Student: The target is a bacterial HIT domain-containing protein.

Target sequence: MSKELDAFRSAFRLDELTVYESERWILSVRPAQITLGSMVLSSKLGHETFAELDSQDSEEMGTMLAEAEHVAKELFGAVRINAVCLMMKDPIVHFHVLPRYEYTKDAFGRPWVDADWPGPPNFGGEVVKDEIILAELVGVIRSELSEKSSSEE

Starting minibinder: SRPTREEAEEILAEAKALARENREAFAGSPEAIKLLADILDYVFRNDPDDPEFLAELRRKVEELRAIFEEERRRR

The two are predicted to dock like this:
Amino acid sequence: MSKELDAFRSAFRLDELTVYESERWILSVRPAQITLGSMVLSSKLGHETFAELDSQDSEEMGTMLAEAEHVAKELFGAVRINAVCLMMKDPIVHFHVLPRYEYTKDAFGRPWVDADWPGPPNFGGEVVKDEIILAELVGVIRSELSEKSSSEE
Amino acid sequence: SRPTREEAEEILAEAKALARENREAFAGSPEAIKLLADILDYVFRNDPDDPEFLAELRRKVEELRAIFEEERRRR
């Protein structure tokens, strides 16, 4: 594992925040919740450029974004997801997957307001970092994705 | 069944309250965070008619409690 991939996994706390994996991608709960259910989709092999993504990476990227969309819509009632790839100081290919909402959502003992909708998400605004809420998000998202797989049998 | 599901919800509330009462230790413990997530996943995925359901759920909550007791002794 490269030093960059190791640093990425530590910064995004993939050991405790991962909710689903494919062969090439990891879907996890974002440590700082911009919107309710903010997630991260990241390269499992630690690719640092889009040119390194082979056909399997590309196919799974679409499938994994669809899984994240399913969660956002079915579990949290989002109207849409925004998948944002910035790769600033973290060079590993990753997307911030941010569910978007028209109305206040009540979840996990608090209100969630997507004040910037329908404008772009505000990465510099207030975020939710409550560790109990993060654990709750991991548990319910992981369960939803497992239940979906069982239903498709 | 309904009584089993109701009891599971009470045990889950206890687990979350335990994490709240130990907020600093919880936030500093990836092990505790993973365990609370596992407890939640377990409650939502498992059949309440499984005879092991409540016993396993209680065992997971006791494991969480043990983490906080150990952290108190070390700090």
């Amino acid at each position: 594992m490269s030093k960059e991939l190791d640093a990425f996994r530590s910064a995004f706390r993939l050991d405790e925040l991962t909710v689903y994996e494919s062969e090439r991608w990891i879907l996890s709960v974002r440590p700082a919740q911009i919107t309710l259910g903010s997630m991260v989709l990241s390269s499992k092999l630690g690719h640092e450029t889009f040119a390194e993504l082979d056909s399997q990476d590309s196919e799974e990227m679409g499938t994994m974004l669809a899984e994240a969309e399913h969660v956002a819509k079915e579990l949290f009632g989002a109207v849409r997801i925004n998948a944002v790839c910035l790769m600033m100081k973290d060079p590993i290919v990753h997307f911030h997957v941010l569910p978007r909402y028209e109305y206040t959502k009540d979840a996990f003992g608090r209100p969630w307001v997507d004040a910037d909708w329908p404008g772009p998400p505000n990465f510099g605004g207030e975020v939710v970092k409550d560790e109990i809420i993060l654990a709750e998000l991991v548990g319910v998202i992981r369960s939803e994705l497992s239940e979906k797989s069982s239903s498709e049998e | 069944s309904r009584p089993t599901r109701e009891e599971a919800e009470e045990i889950l509330a206890e687990a979350k309250a335990l994490a709240r009462e130990n907020r600093e230790a919880f936030a500093g413990s990836p092990e505790a965070i993973k365990l609370l997530a596992d407890i939640l996943d377990y409650v939502f995925r498992n059949d309440p008619d499984d005879p092991e359901f409540l016993a396993e759920l209680r065992r997971k909550v006791e494991e969480l409690r043990a983490i906080f007791e150990e952290e108190r002794r070390r700090r």

Tutor: Every structure and outcome here is predicted by computation, and none is measured.

Student: What does F44K do to the binder?

Tutor: It is expected to hurt badly, so the starting design remains our reference, the best so far. The binder's Phe44, in helix 3, rests against the target's Val140, whereas with lysine no reliable binding arrangement emerges. A positive charge may be unwelcome beside that nonpolar side chain.

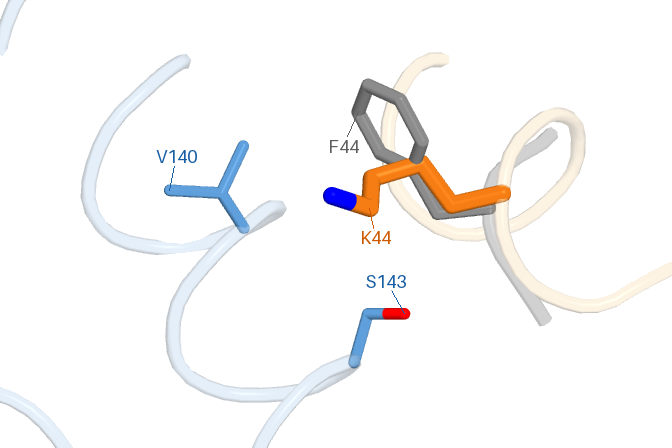
F44K near target Val140 and Ser143, with the old side chain gray, the new one orange and target residues blue. Only one of the repeated predictions is pictured each time, with dashes for its possible hydrogen bonds; the text goes by what most predictions agree on, which may be fewer bonds.

Student: And A37L, in the same helix?

Tutor: Affinity is expected to drop sharply. The binder's small Ala37 fits against target Ala135 and Val138. Leucine leaves the complex uncertain, perhaps because it needs more room than this spot offers.

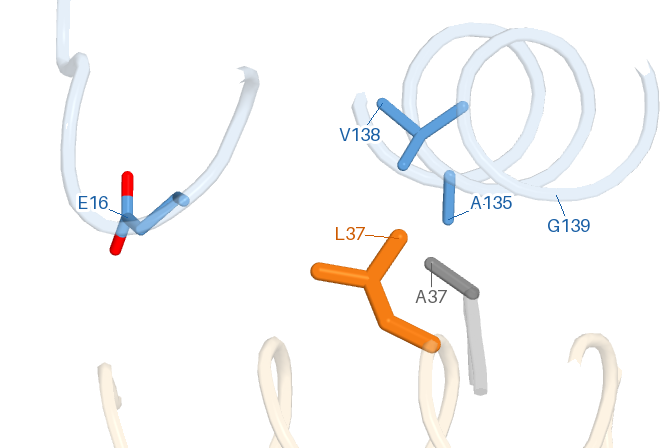
A37L among target Glu16, Ala135, Val138 and Gly139.

Student: How about A27I, in helix 2?

Tutor: That is predicted to be strongly deleterious. Ala27 touches the target's Glu131, and with isoleucine the binder cannot be placed with confidence. A bulky, branched group may crowd the glutamate or strain the helix.

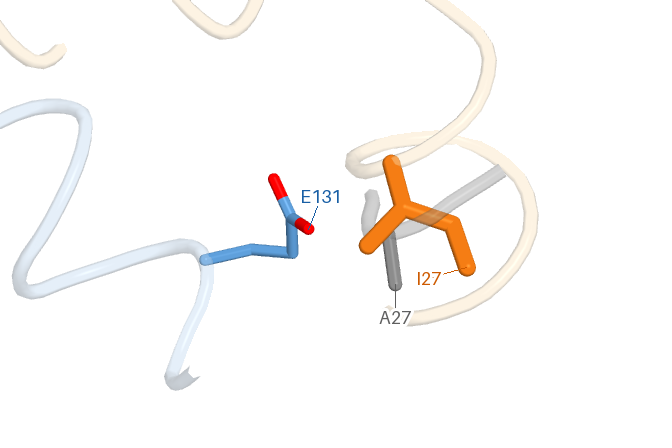
A27I beside target Glu131.

Student: What happens with F26L?

Tutor: It is expected to reduce affinity greatly. Phe26, in helix 2, lies across target Glu131 and Ile132. Leucine is also hydrophobic but gives no dependable complex, which suggests that the ring's size or flat shape matters.

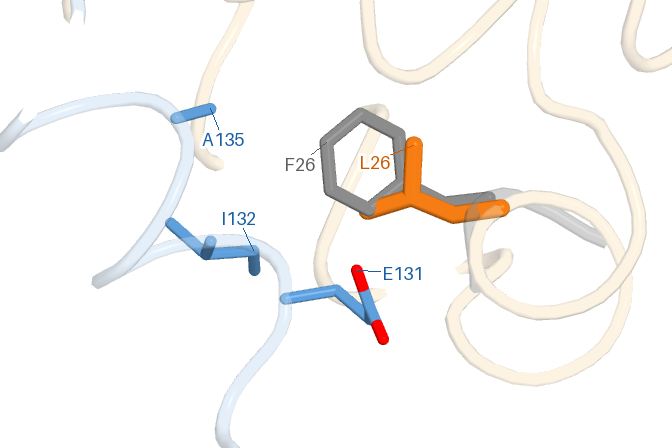
F26L with target Glu131, Ile132 and Ala135.

Student: Suppose L36E and R45E come together in helix 3?

Tutor: The pair is expected to hurt severely. In the reference, Leu36 meets target Ala135 and Arg45 meets target Ser143, but this design has no clear placement. Burying a charge at position 36 could be costly, though the two effects cannot be separated.

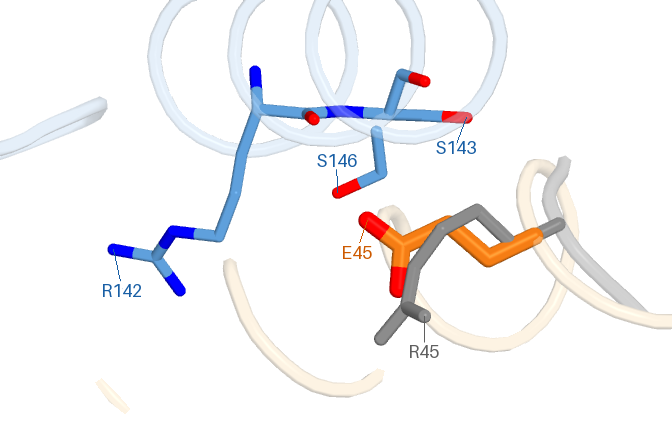
R45E laid onto the reference pose, near target Arg142, Ser143 and Ser146.

Student: What about A37I with R45N?

Tutor: This design is predicted to be highly deleterious. Ile37 keeps target Ala135 and Val138 and adds Glu16, while Asn45 only grazes target Ser143 and Ser146. The binder's Ile33 shifts from target Glu16 to Glu131, which binder Ala27 no longer touches. Crowding at position 37 would fit the leucine result, but contacts are also gained elsewhere, so the cause is unclear.

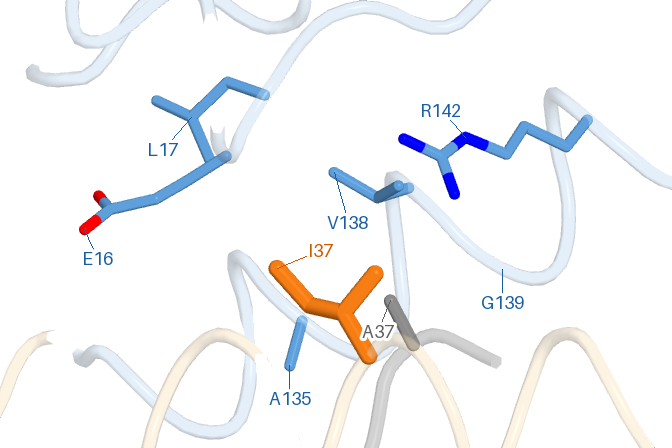
A37I amid target Glu16, Ala135, Val138 and Arg142.

Student: How do K34D and D41Y fare?

Tutor: A large loss of affinity is expected. These helix 3 positions originally touch target Glu16 and Ser143, respectively, and afterward no trustworthy complex appears. Aspartate might repel the glutamate, or tyrosine might be too bulky.

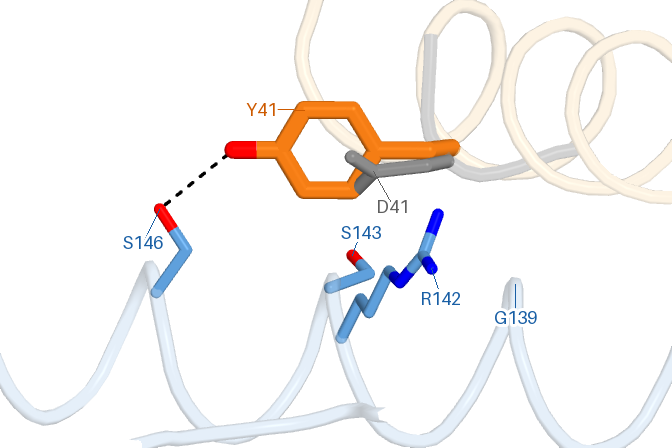
D41Y facing target Gly139, Arg142, Ser143 and Ser146.

Student: And F26L combined with R45Y?

Tutor: Together they are expected to hurt a great deal. Phe26's contacts with target Glu131 and Ile132, and Arg45's with target Ser143, give way to an uncertain arrangement. F26L is already damaging alone, so we learn only that tyrosine does not rescue it.

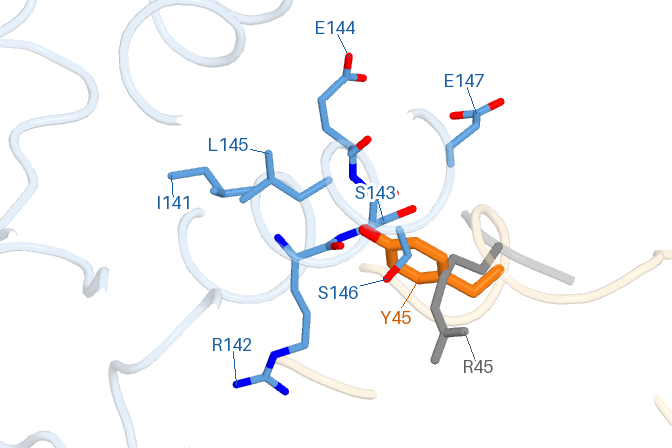
R45Y overlaid on the reference pose, along target residues Ile141 to Glu147.

Student: What does R23N do?

Tutor: It is predicted to be very deleterious. Arg23, in helix 2, forms a salt bridge with the target's Asp130. Short, neutral asparagine cannot supply that charge pair, which may be why the binder finds no convincing position.

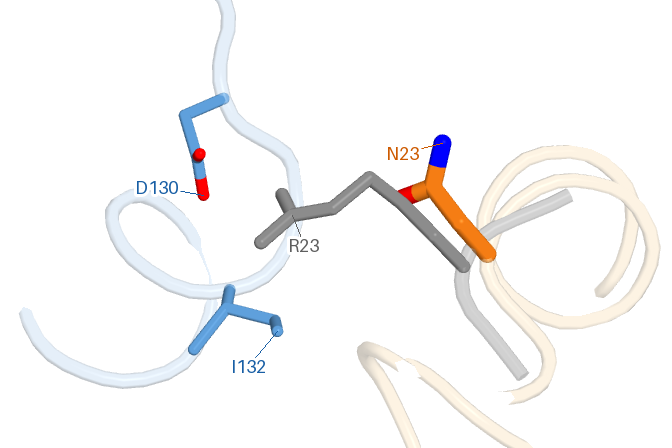
R23N near target Asp130 and Ile132.

Student: What if R20K accompanies R23F?

Tutor: That is expected to reduce affinity steeply, and the complex is again unresolved. Arg20, in helix 1, originally leans on target Ile132. Lysine preserves its charge, while phenylalanine cannot replace the bridge to target Asp130, making R23F the likelier, though unproven, cause.

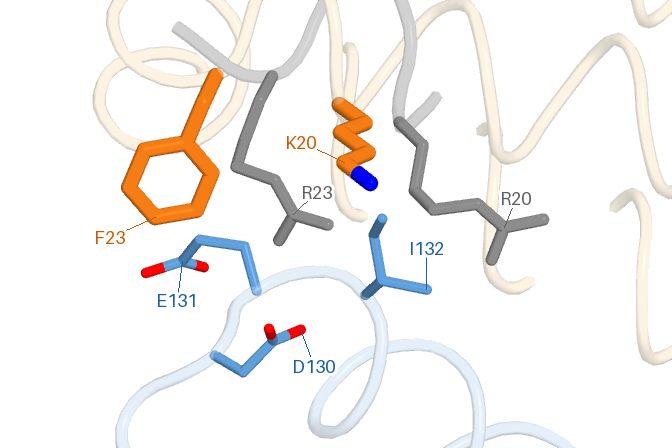
R23F and R20K with target Asp130, Glu131 and Ile132.

Student: How does F26Y compare with the reference?

Tutor: It is expected to hurt greatly. Tyrosine adds only a hydroxyl to the ring that covers target Glu131 and Ile132, yet no reliable fit remains. Taken with leucine, this suggests a site selective for phenylalanine's shape and nonpolar edge.

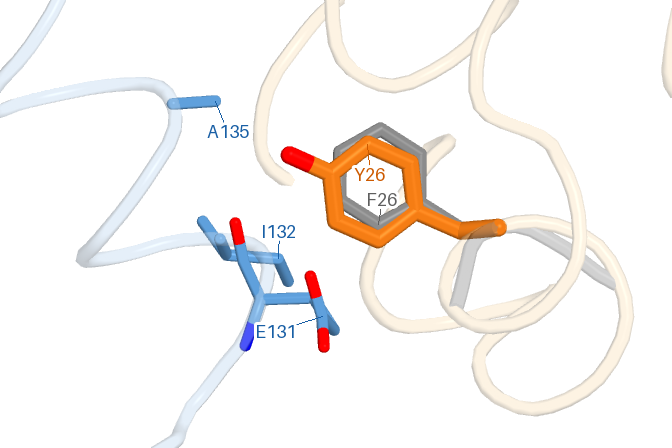
F26Y laid onto the reference pose beside target Glu131, Ile132 and Ala135.

Student: And F26Y plus D41T?

Tutor: Much weaker binding is predicted, so the starting design is still the reference. With placement uncertain, we cannot tell whether Thr41 keeps Asp41's contact with target Ser143. The tyrosine alone could account for the loss.

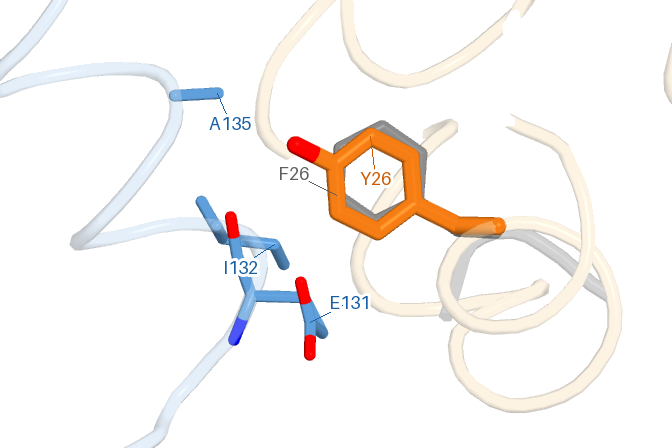
F26Y from the paired design, overlaid on the reference pose near target Glu131, Ile132 and Ala135.

Student: What about D41E?

Tutor: It is expected to enhance affinity, and this design becomes the reference. Asp41 touches only target Ser143, whereas Glu41 also reaches Gly139 and Arg142. The binder's Arg45 gains target Ser146 too. One extra methylene probably carries the negative charge into a better position near the target's arginine.

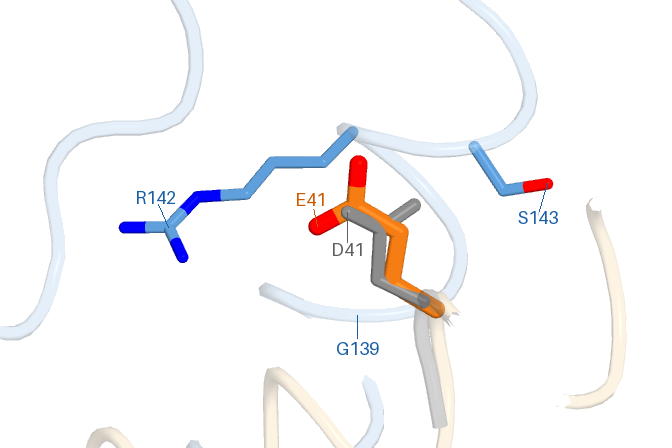
D41E facing target Gly139, Arg142 and Ser143.

Student: From there, what do R20E and R45K do?

Tutor: They are predicted to be beneficial, and both carry forward. Glu20 keeps the contact with target Ile132, which binder Arg23 now touches as well. Lys45 still meets target Ser143 and Ser146 but lacks arginine's hydrogen bond to the latter. These contacts do not clearly explain the gain, and neither change can take the credit alone.

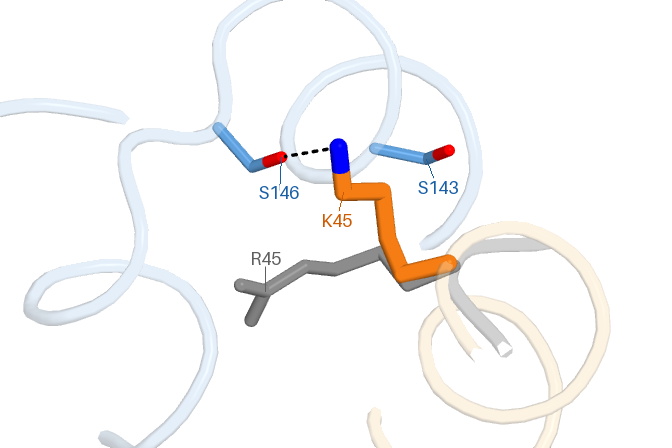
R45K beside target Ser143 and Ser146.

Student: And L40V, in helix 3?

Tutor: That is expected to help, and it joins the reference. Val40 retains leucine's contact with target Glu136 and adds Gly139. The binder's Lys16 and Leu36 both gain target Ile132, although Lys45 loses target Ser143. A shorter side chain may let the helices settle closer together.

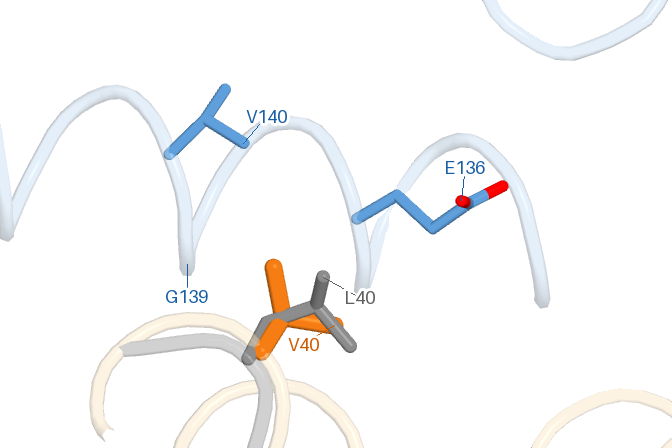
L40V against target Glu136, Gly139 and Val140.

Student: What does F44Q do to this design?

Tutor: It is predicted to be about neutral, so Phe44 stays. Glutamine still touches target Val140 and also reaches Ser143. The binder's Lys45 regains that serine, while its Pro30 loses target Glu16. An uncharged polar side chain seems acceptable here.

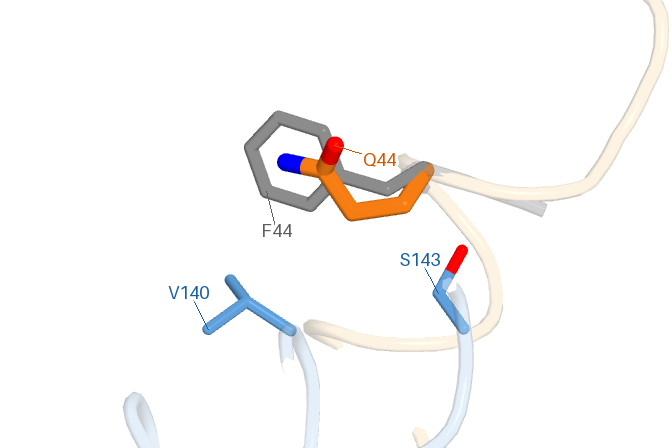
F44Q near target Val140 and Ser143.

Student: And F44A?

Tutor: Little change in affinity is expected, and the reference holds. Alanine gives up target Val140 and merely brushes Ser143, and binder Lys16 loses target Ile132. The ring appears dispensable in this design. The earlier lysine result may therefore reflect its charge, or a less tolerant starting design.

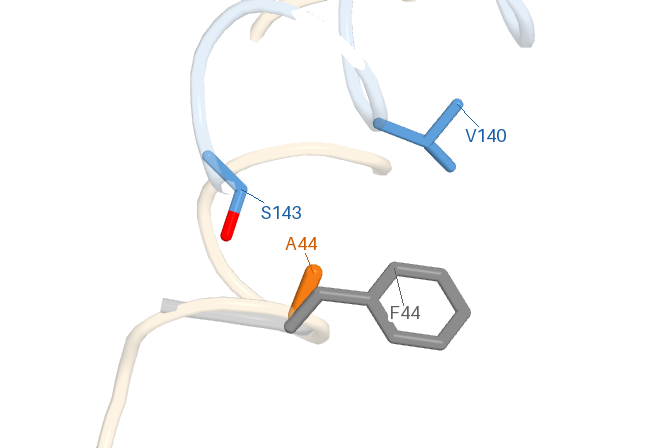
F44A with target Val140 and Ser143.

Student: How about E24A with L36Y?

Tutor: The pair is predicted to be roughly neutral and is not kept. Position 24, in helix 2, has no lasting target contact either way. Tyr36 preserves leucine's contacts with target Ile132 and Ala135 and adds a hydrogen bond to Glu136. A backbone hydrogen bond also appears between binder Phe44 and target Ser143. Such bonds may only repay the cost of displacing water.

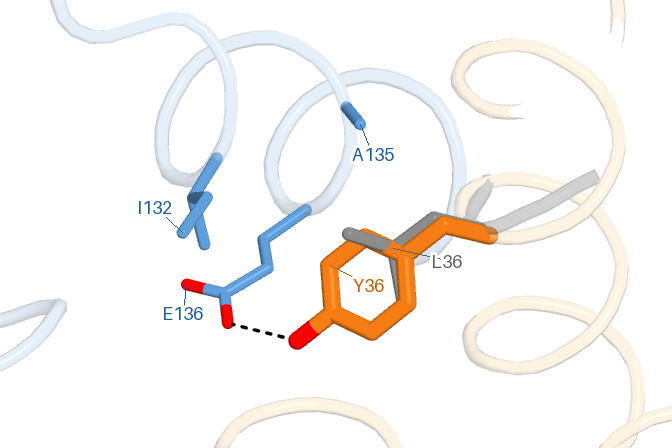
L36Y beside target Ile132, Ala135 and Glu136.

Student: Which design is best overall?

Tutor: The one carrying R20E, L40V, D41E and R45K. It is predicted to bind far better than the start, with a confidently modelled interface.

Final sequence: SRPTREEAEEILAEAKALAEENREAFAGSPEAIKLLADIVEYVFKNDPDDPEFLAELRRKVEELRAIFEEERRRR

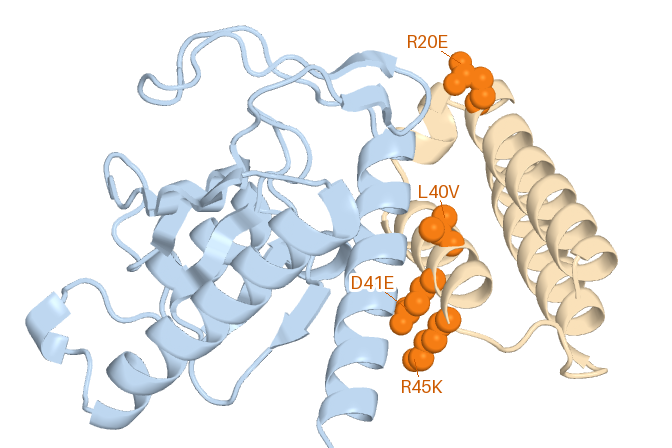
The final complex, with the target pale blue, the binder pale orange and side chains that differ from the start as orange spheres.

Student: What does this target want from a binder?

Tutor: The predictions favor close packing along the target helix from Glu131 to Ser146. On the binder, that means phenylalanine at 26, small alanines at 27 and 37, leucine or possibly tyrosine at 36, and compact valine at 40.

They also favor complementary charges around that core. In the final model, binder Lys16, Arg23, Lys34 and Asp38 pair with target Glu136, Asp130, Asp15 and Arg142, respectively. Binder position 41 prefers glutamate's reach to aspartate's, while Glu20 and Lys45 are supported only as a pair.

The predictions argue against replacing Phe26 or Arg23, adding bulk at 27 or 37 and, less certainly, placing acids at 34 or 36. Position 44 accepts glutamine or alanine in the final design, but lysine there is best avoided.